An arginine on one of the target's helices sat among mixed charges in the starting model, paired with an antibody aspartate but also close to two antibody arginines. The target was an HTH cro/C1-type domain-containing protein, and the binder an antibody Fv. All structures and outcomes here were computed, so they are plausible but unverified predictions.

Target sequence: MNHTELKALRRFFFLDIVDAANLIAGVSARTWQRYEKGTVTIHKDVVEKINKLKQERKEILKKLSAGEVVNINVTAERNEQELTKILISSVSAELIAKS

Starting Fv: VH: EVQLVESGGGLIQPGGSLRLSCAASGLTISSYAMSWVRQAPGKGLEWVSVIYIDGSTDYADSVKGRFTISRDNSKNTLYLQMNSLRAEDTAVYYCARQQLRLDSWGQGTLVTVSS VL: DIQMTQSPSSLSASVGDRVTITCQASQDIRKYLNWYQQKPGKAPKLLIYDADNLHTGVPSRFSGSGSGTDFTFTISSLQPEDIATYYCQQRAYDTYTFGQGTRLEIK

The two are predicted to dock like this:
């Protein structure tokens, strides 16, 4: 994953830099900007998290396309709950654009 | 349930040093950005410092160069090393989880800097 | 340098009143504003996050609104237990900044 792909995926997930830095990586917004500029190598844990979010978004898209409800798992970690809410927003926008 | 317990406060003379500790339970401090926030008697809240998951740090200008935030992940404990203390550093010091918002706070430890 | 200015600095109101506190940022912070309640001798508690989201367990009489530079915090019907100082706080940048606080009294 290169810095251009990271930026594209962040925007695709409807994440601002402040939220991506905090929820995905737990770094400063300054550090995340350096990832997207390509001046610092993207940490492997960040790449793994992005790939997990891609898969989660695909599952949300599948459920919402089928008319199913996507529930927030209230026992999940706070960051996971917030990310799921944001991904639902992103998928909902995609479905609206396709209609 | 998350609990954050601060300790290490007390009375110190100007120019002195103190190290504050924040013991965490119900959360793993290495999984979150962790912060210190202080409040002078009768005054408002002032953010002091943060340590991010990657170990990088940020400080308020009023403490930069004098205070150092750190953590010991094996002890699940956050620290604030305060050097060159001044009267204006007199405050209750809170530790908090900084995750988009400060949603978990300790009860605070009082630091008094006085002759 | 982000400055957060709260108005009013202090406020007196009766039980049952609608209370409104405002917070103004010196720069655009989009939706990234939180509200905290602090009772005397206690740690602050989060009430509202990201302008208008009610934190878990917070009574529905509390609400927030706004975006950009101007934000509003409202208590729809003041209760005796709402005596506290209220703070806004921005998170749009790597450092957090609090407003100076609004002290709310009953009378």
């Amino acid at each position: 994953m290169n810095h251009t792909e990271l930026k594209a995926l962040r925007r695709f997930f409807f994440l601002d830099i402040v939220d991506a830095a905090n929820l995905i990586a737990g770094v400063s917004a300054r550090t995340w900007q350096r990832y997207e500029k390509g001046t610092v190598t993207i940490h492997k844990d960040v790449v793994e998290k992005i790939n997990k979010l891609k898969q989660e978004r695909k599952e949300i898209l599948k459920k919402l396309s089928a008319g199913e409800v996507v529930n927030i798992n209230v026992t999940a970690e706070r960051n996971e709950q917030e990310l799921t809410k944001i991904l639902i927003s992103s998928v909902s926008a995609e479905l609206i654009a396709k209609s | 349930e998350v609990q954050l317990v601060e300790s290490g406060g007390g009375l110190i003379q100007p120019g002195g040093s103190l190290r504050l500790s924040c013991a965490a339970s119900g959360l793993t401090i290495s999984s979150y950005a962790m912060s210190w926030v202080r409040q002078a008697p009768g005054k408002g809240l002032e953010w002091v410092s943060v340590i991010y998951i990657d170990g990088s740090t940020d400080y308020a200008d009023s403490v930069k160069g004098r205070f150092t935030i750190s953590r010991d992940n094996s002890k699940n404990t956050l620290y604030l090393q305060m050097n060159s203390l001044r009267a204006e550093d007199t405050a209750v010091y809170y530790c908090a989880r900084q995750q988009l918002r400060l949603d978990s706070w300790g009860q605070g430890t009082l630091v008094t800097v006085s002759s | 340098d982000i400055q957060m200015t709260q108005s009013p600095s202090s406020l007196s109101a009766s039980v049952g009143d609608r209370v409104t506190i405002t917070c103004q940022a010196s720069q655009d912070i989009r939706k990234y504003l939180n509200w905290y309640q602090q009772k005397p001798g206690k740690a602050p508690k989060l009430l509202i996050y990201d302008a208008d989201n009610l934190h878990t367990g917070v009574p529905s009489r509390f609400s927030g609104s706004g975006s950009g530079t101007d934000f509003t915090f409202t208590i729809s019907s003041l209760q005796p237990e709402d005596i506290a100082t209220y703070y806004c706080q921005q998170r749009a940048y790597d450092t957090y900044t609090f407003g100076q606080g609004t002290r709310l009294e009953i009378k």

Numbering ran sequentially along each chain. Binder residues are marked heavy or light, and unmarked residues are the target's. Each candidate was built on and compared with the reference, the best design so far.

The first candidate combined heavy D103→T in CDR-H3 with light H55→N in CDR-L2. The aspartate had formed the salt bridge to that arginine, R78, which the histidine only grazed. Predicted binding paralleled the reference, which stayed. The threonine made no lasting contact, but the asparagine hydrogen-bonded to R78, and heavy R97 no longer sat near that like charge. These changes may have offset the lost bridge.

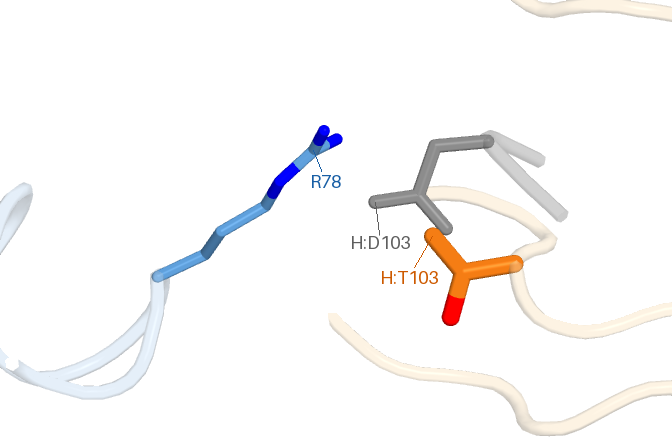
Heavy D103→T beside target R78, with the old side chain gray, the new one orange and the target blue. Throughout, dashed lines are the polar contacts of just the one model drawn; the discussion ignores those that don't recur across predictions.

Light Y32→Q in CDR-L1 came with light R91→A in CDR-L3. The tyrosine had hydrogen-bonded to D16 and D19, and the arginine had bridged to D19. The short version: likely much worse binding. No reliable pose emerged. Stripping partners from this acidic patch was a plausible cause, though neither swap could be blamed alone.

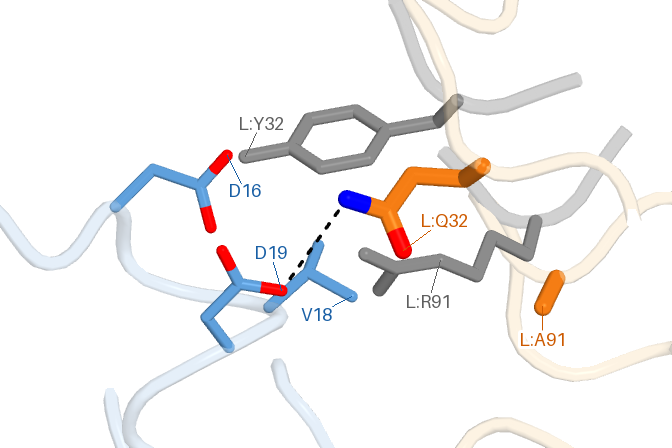
Light Y32→Q and light R91→A with target D16, V18 and D19.

Light R30→I replaced a CDR-L1 arginine that lay against D16 and formed a salt bridge with it. Modelled with the target, the variant seemed a far weaker binder. Isoleucine hardly reached D16, and some packing on R78 and A29 also went. A short, uncharged side chain apparently could not serve this aspartate.

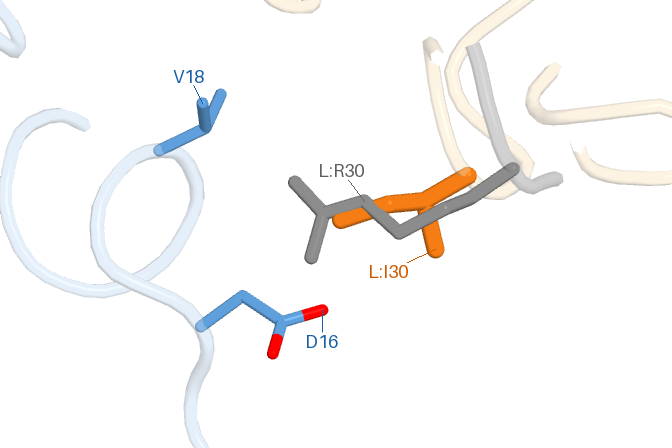
Light R30→I with target D16 and V18.

Heavy Q99→Y changed a CDR-H3 glutamine that rested on N79 and hydrogen-bonded to it. The variant's computed binding matched the reference, and the swap was dropped. Tyrosine lay against R78 and N79 and hydrogen-bonded to N79, including its backbone, so it probably filled the same polar role.

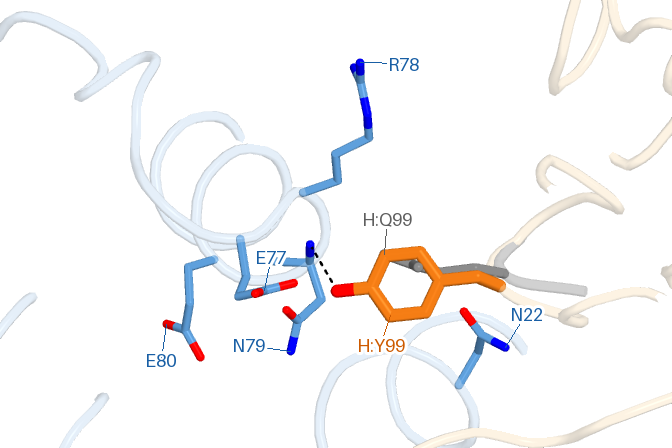
Heavy Q99→Y with target N22, R78 and N79.

Heavy Q99→L and light R91→I together replaced the partners of N79 and D19. In short, binding was likely worse. Leucine packed against L23, R78 and N79 without a hydrogen bond, while isoleucine only brushed V18. Either lost polar interaction could have been responsible.

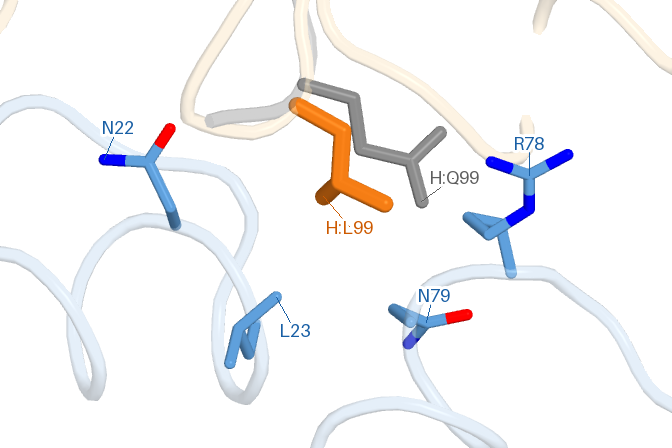
Heavy Q99→L with target N22, L23, R78 and N79.

Light A92→F enlarged a CDR-L3 residue that had just grazed V18. In the modelled complex, it seemed no different as a binder and was not kept. The ring touched V18 as lightly as alanine had, suggesting that the extra bulk found little to rest on.

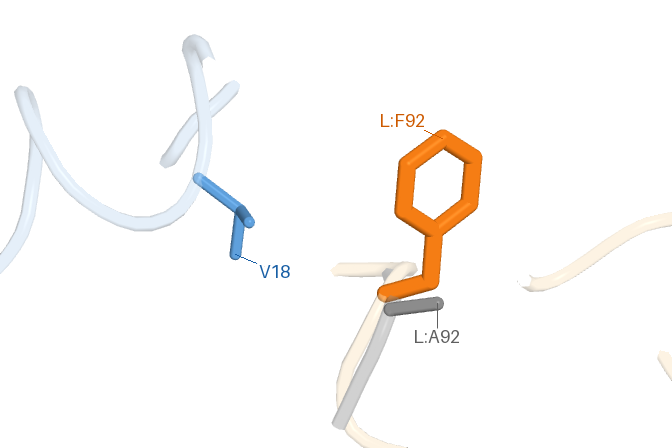
Light A92→F with target V18.

Heavy L100→M altered a CDR-H3 leucine that sat against N22 and L23. The variant was predicted to outperform the reference and took its place. Methionine kept that packing, reached E82 and added a backbone hydrogen bond to N22. Its longer, flexible side chain probably fitted better between the two helices.

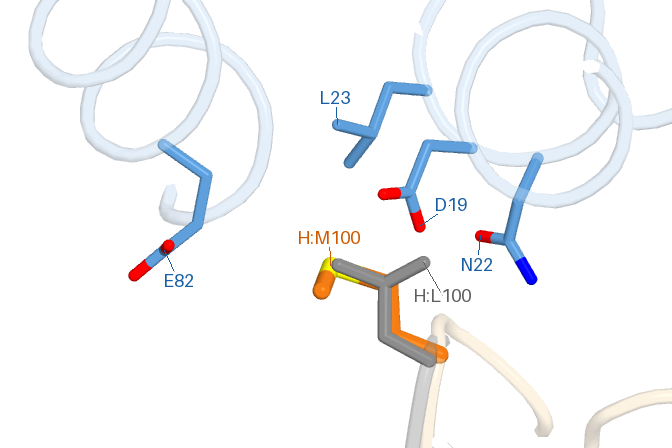
Heavy L100→M with target N22, L23 and E82.

Light T56→V removed the hydroxyl from a CDR-L2 threonine in faint contact with R78. The verdict was likely no change, and threonine stayed. Valine had no consistent contact, as might be expected at the rim of an interface.

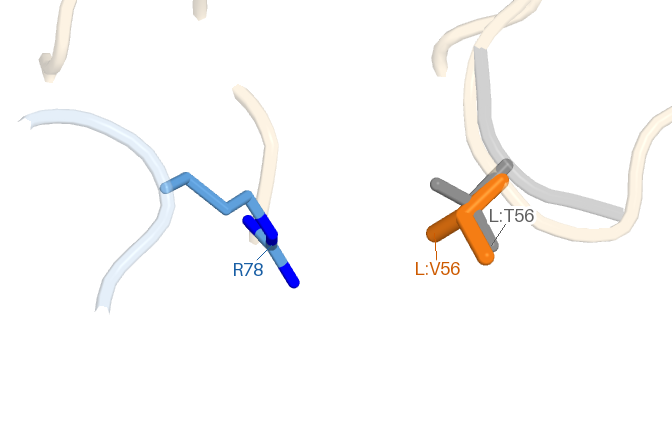
Light T56→V with target R78.

Light R91→Y was a single swap of the arginine bridging to D19. The modelled variant appeared to be a weaker binder. Tyrosine only skimmed N22. Heavy M100 lost its bond to N22 and its packing on E82, and light Y49 lost a hydrogen bond to E82. Every candidate lacking this arginine had fared worse, suggesting that D19 needed its positive partner.

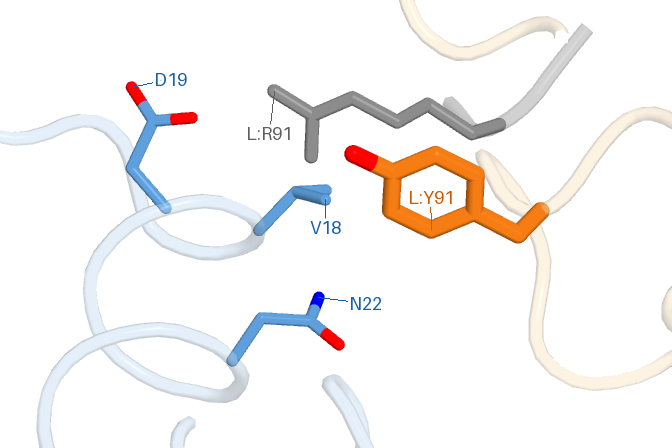
Light R91→Y with target V18, D19 and N22.

Heavy Q99→F revisited the glutamine, which in this reference only lightly touched N22 and N79. Predicted binding fell short of the reference. Phenylalanine packed against L23, R78 and N79 but made no hydrogen bond. Since tyrosine had been tolerated, a ring without a polar group may have suited this spot poorly, although the two were tried on different references.

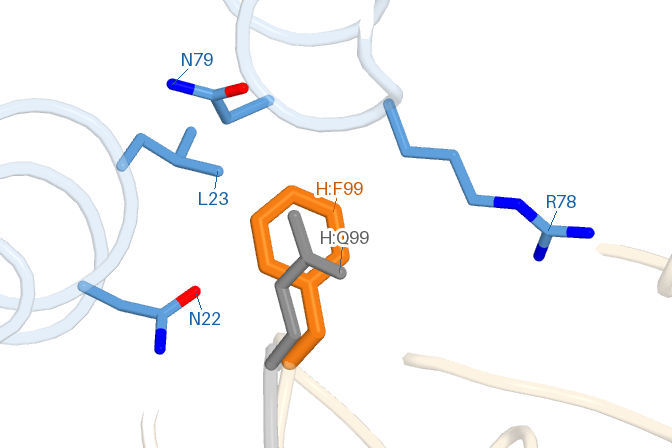
Heavy Q99→F with target N22, L23, R78 and N79.

Light Y32→L was paired with light T56→E. The tyrosine had hydrogen-bonded to D16 and D19 and lain against V18 and D19, while the threonine grazed R78. The short version: likely better binding, and both swaps entered the reference. Leucine scarcely touched D16, and glutamate held no stable contact. Elsewhere, heavy D54 gained a backbone bond to G26 and heavy Q99 engaged N22, while the bonds from heavy M100 to N22, light K31 to D19 and light Y49 to E82 disappeared. The contacts did not clearly explain the gain, and neither swap could claim it alone, but the tyrosine's bonds seemed dispensable.

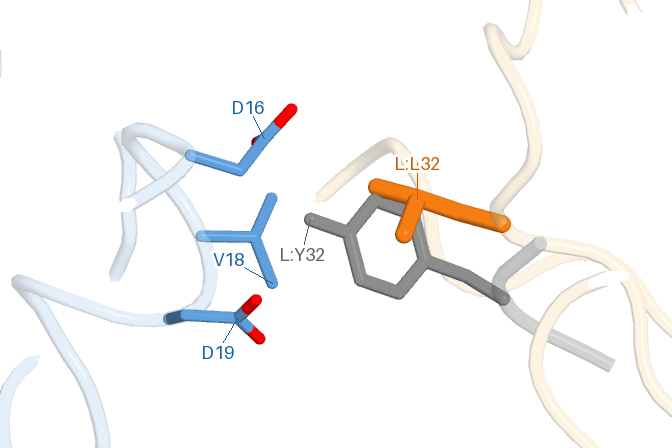
Light Y32→L with target D16, V18 and D19.

Heavy I53→Y changed a CDR-H2 residue that lay against G26, joined to it by a backbone-to-backbone hydrogen bond. In the model, this seemed a much weaker binder. Tyrosine kept both interactions, though heavy Q99 lost its hold on N22. Those small changes hardly accounted for so large a drop.

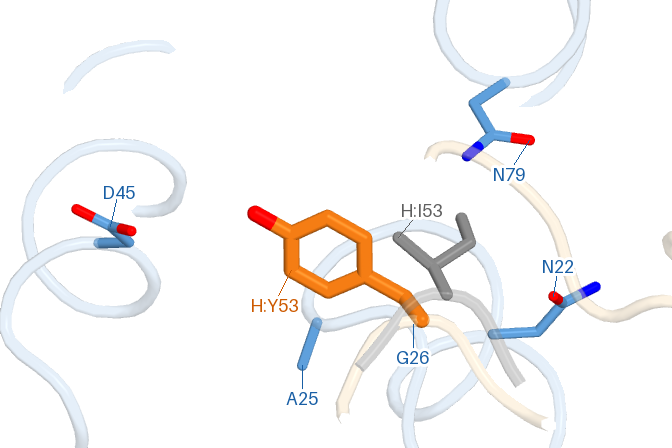
Heavy I53→Y with target N22, G26 and D45.

Heavy Y52→D replaced the CDR-H2 ring resting on V27 and S28. The variant was predicted to underperform the reference by a wide margin. It had no trustworthy pose, perhaps because a small, charged side chain could not cover this uncharged stretch of loop.

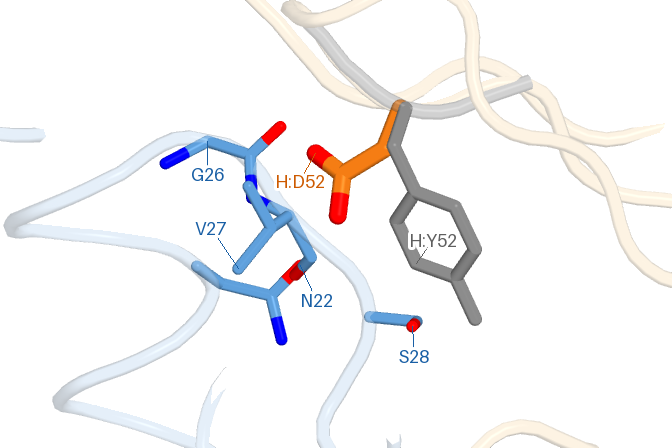
Heavy Y52→D, laid onto the reference pose, with target G26, V27 and S28.

Heavy A33→L extended a CDR-H1 alanine that had barely reached N22. In brief, binding was likely better, and this became the reference. Leucine packed against N22, while heavy Q99 stopped doing so. Filling that gap apparently outweighed a new approach of heavy R101 to the like-charged K85.

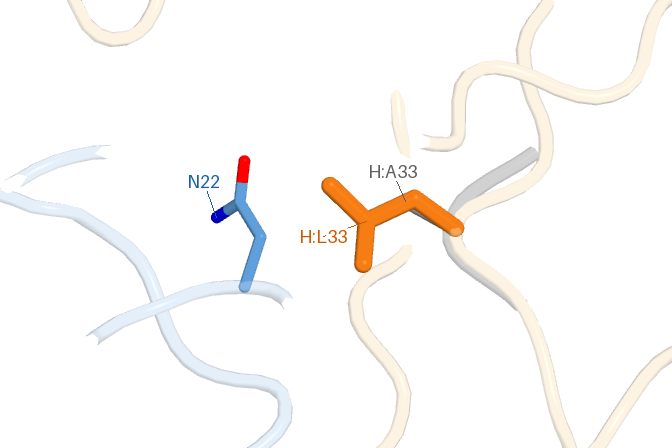
Heavy A33→L with target N22.

Heavy D54→F changed a CDR-H2 aspartate that rested on V27 and shared a backbone hydrogen bond with G26. Modelled in complex, the variant looked like a weaker binder. The ring touched V27, H43, D45 and V46, but the backbone bond was gone, heavy L33 shifted from N22 to G26, and heavy M100 left E82 for N22. The wider contact seemingly came at the cost of the neighbouring fit.

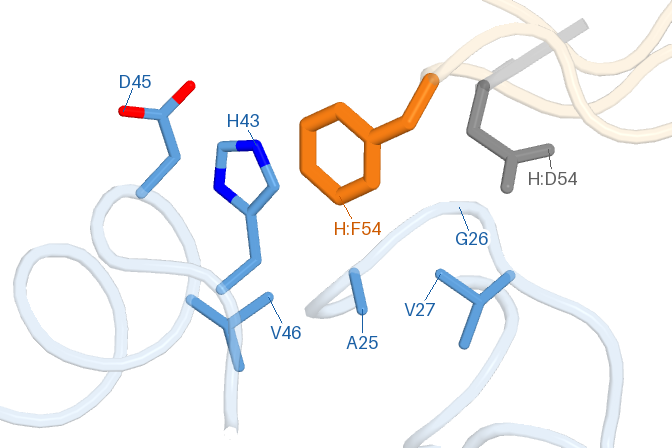
Heavy D54→F with target G26, V27, H43, D45 and V46.

Heavy Y52→E put glutamate in place of the tyrosine covering V27 and S28. Its computed binding lagged far behind the reference. As with aspartate, no dependable pose was found. Extra length did not help, pointing to the lost ring or the added negative charge as the cause.

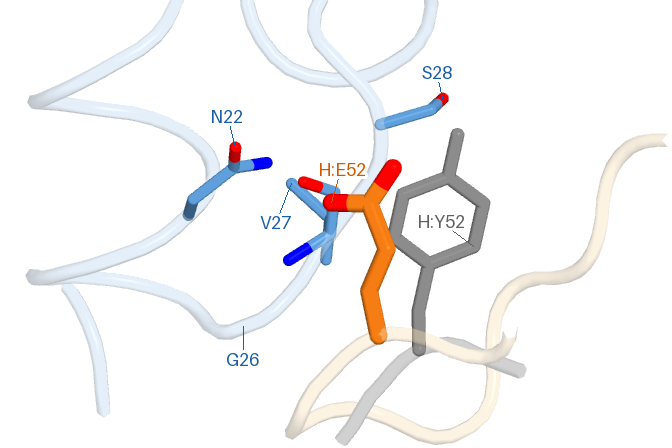
Heavy Y52→E, laid onto the reference pose, with target G26, V27 and S28.

The best design carried heavy A33→L, heavy L100→M, light Y32→L and light T56→E. It was predicted to bind far better than the start, with a confidently modelled interface.

Final Fv: VH: EVQLVESGGGLIQPGGSLRLSCAASGLTISSYLMSWVRQAPGKGLEWVSVIYIDGSTDYADSVKGRFTISRDNSKNTLYLQMNSLRAEDTAVYYCARQQMRLDSWGQGTLVTVSS VL: DIQMTQSPSSLSASVGDRVTITCQASQDIRKLLNWYQQKPGKAPKLLIYDADNLHEGVPSRFSGSGSGTDFTFTISSLQPEDIATYYCQQRAYDTYTFGQGTRLEIK

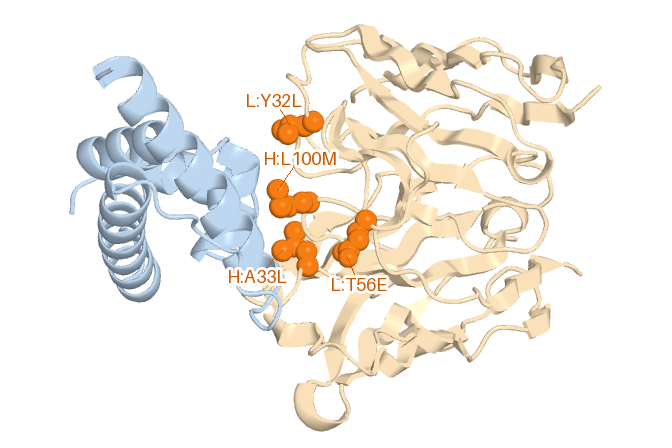
The whole final complex, with the target pale blue, the binder pale orange and the changed side chains as orange spheres.

The predictions favored positive partners for the target's acidic patch, with light R30 at D16 and light R91 at D19. Along the loop from G26 to S28, they favored the ring of heavy Y52, with heavy I53 and heavy D54 bonding backbone to backbone with G26. Around N22, L23 and E82, they preferred nonpolar side chains with reach, leucine at heavy 33 and methionine at heavy 100. N79 seemed best served by a hydrogen-bonding residue at heavy 99. Salt bridges from heavy D58 and light D94 to target R30, and from heavy R101 to E82, persisted but were never tested, while the one to R78 appeared replaceable.

The swaps to avoid, by these predictions, were uncharged residues at light 30 or 91, acids at heavy 52, tyrosine at heavy 53, and phenylalanine at heavy 54 or 99. Touching more of the target did not by itself improve predicted binding.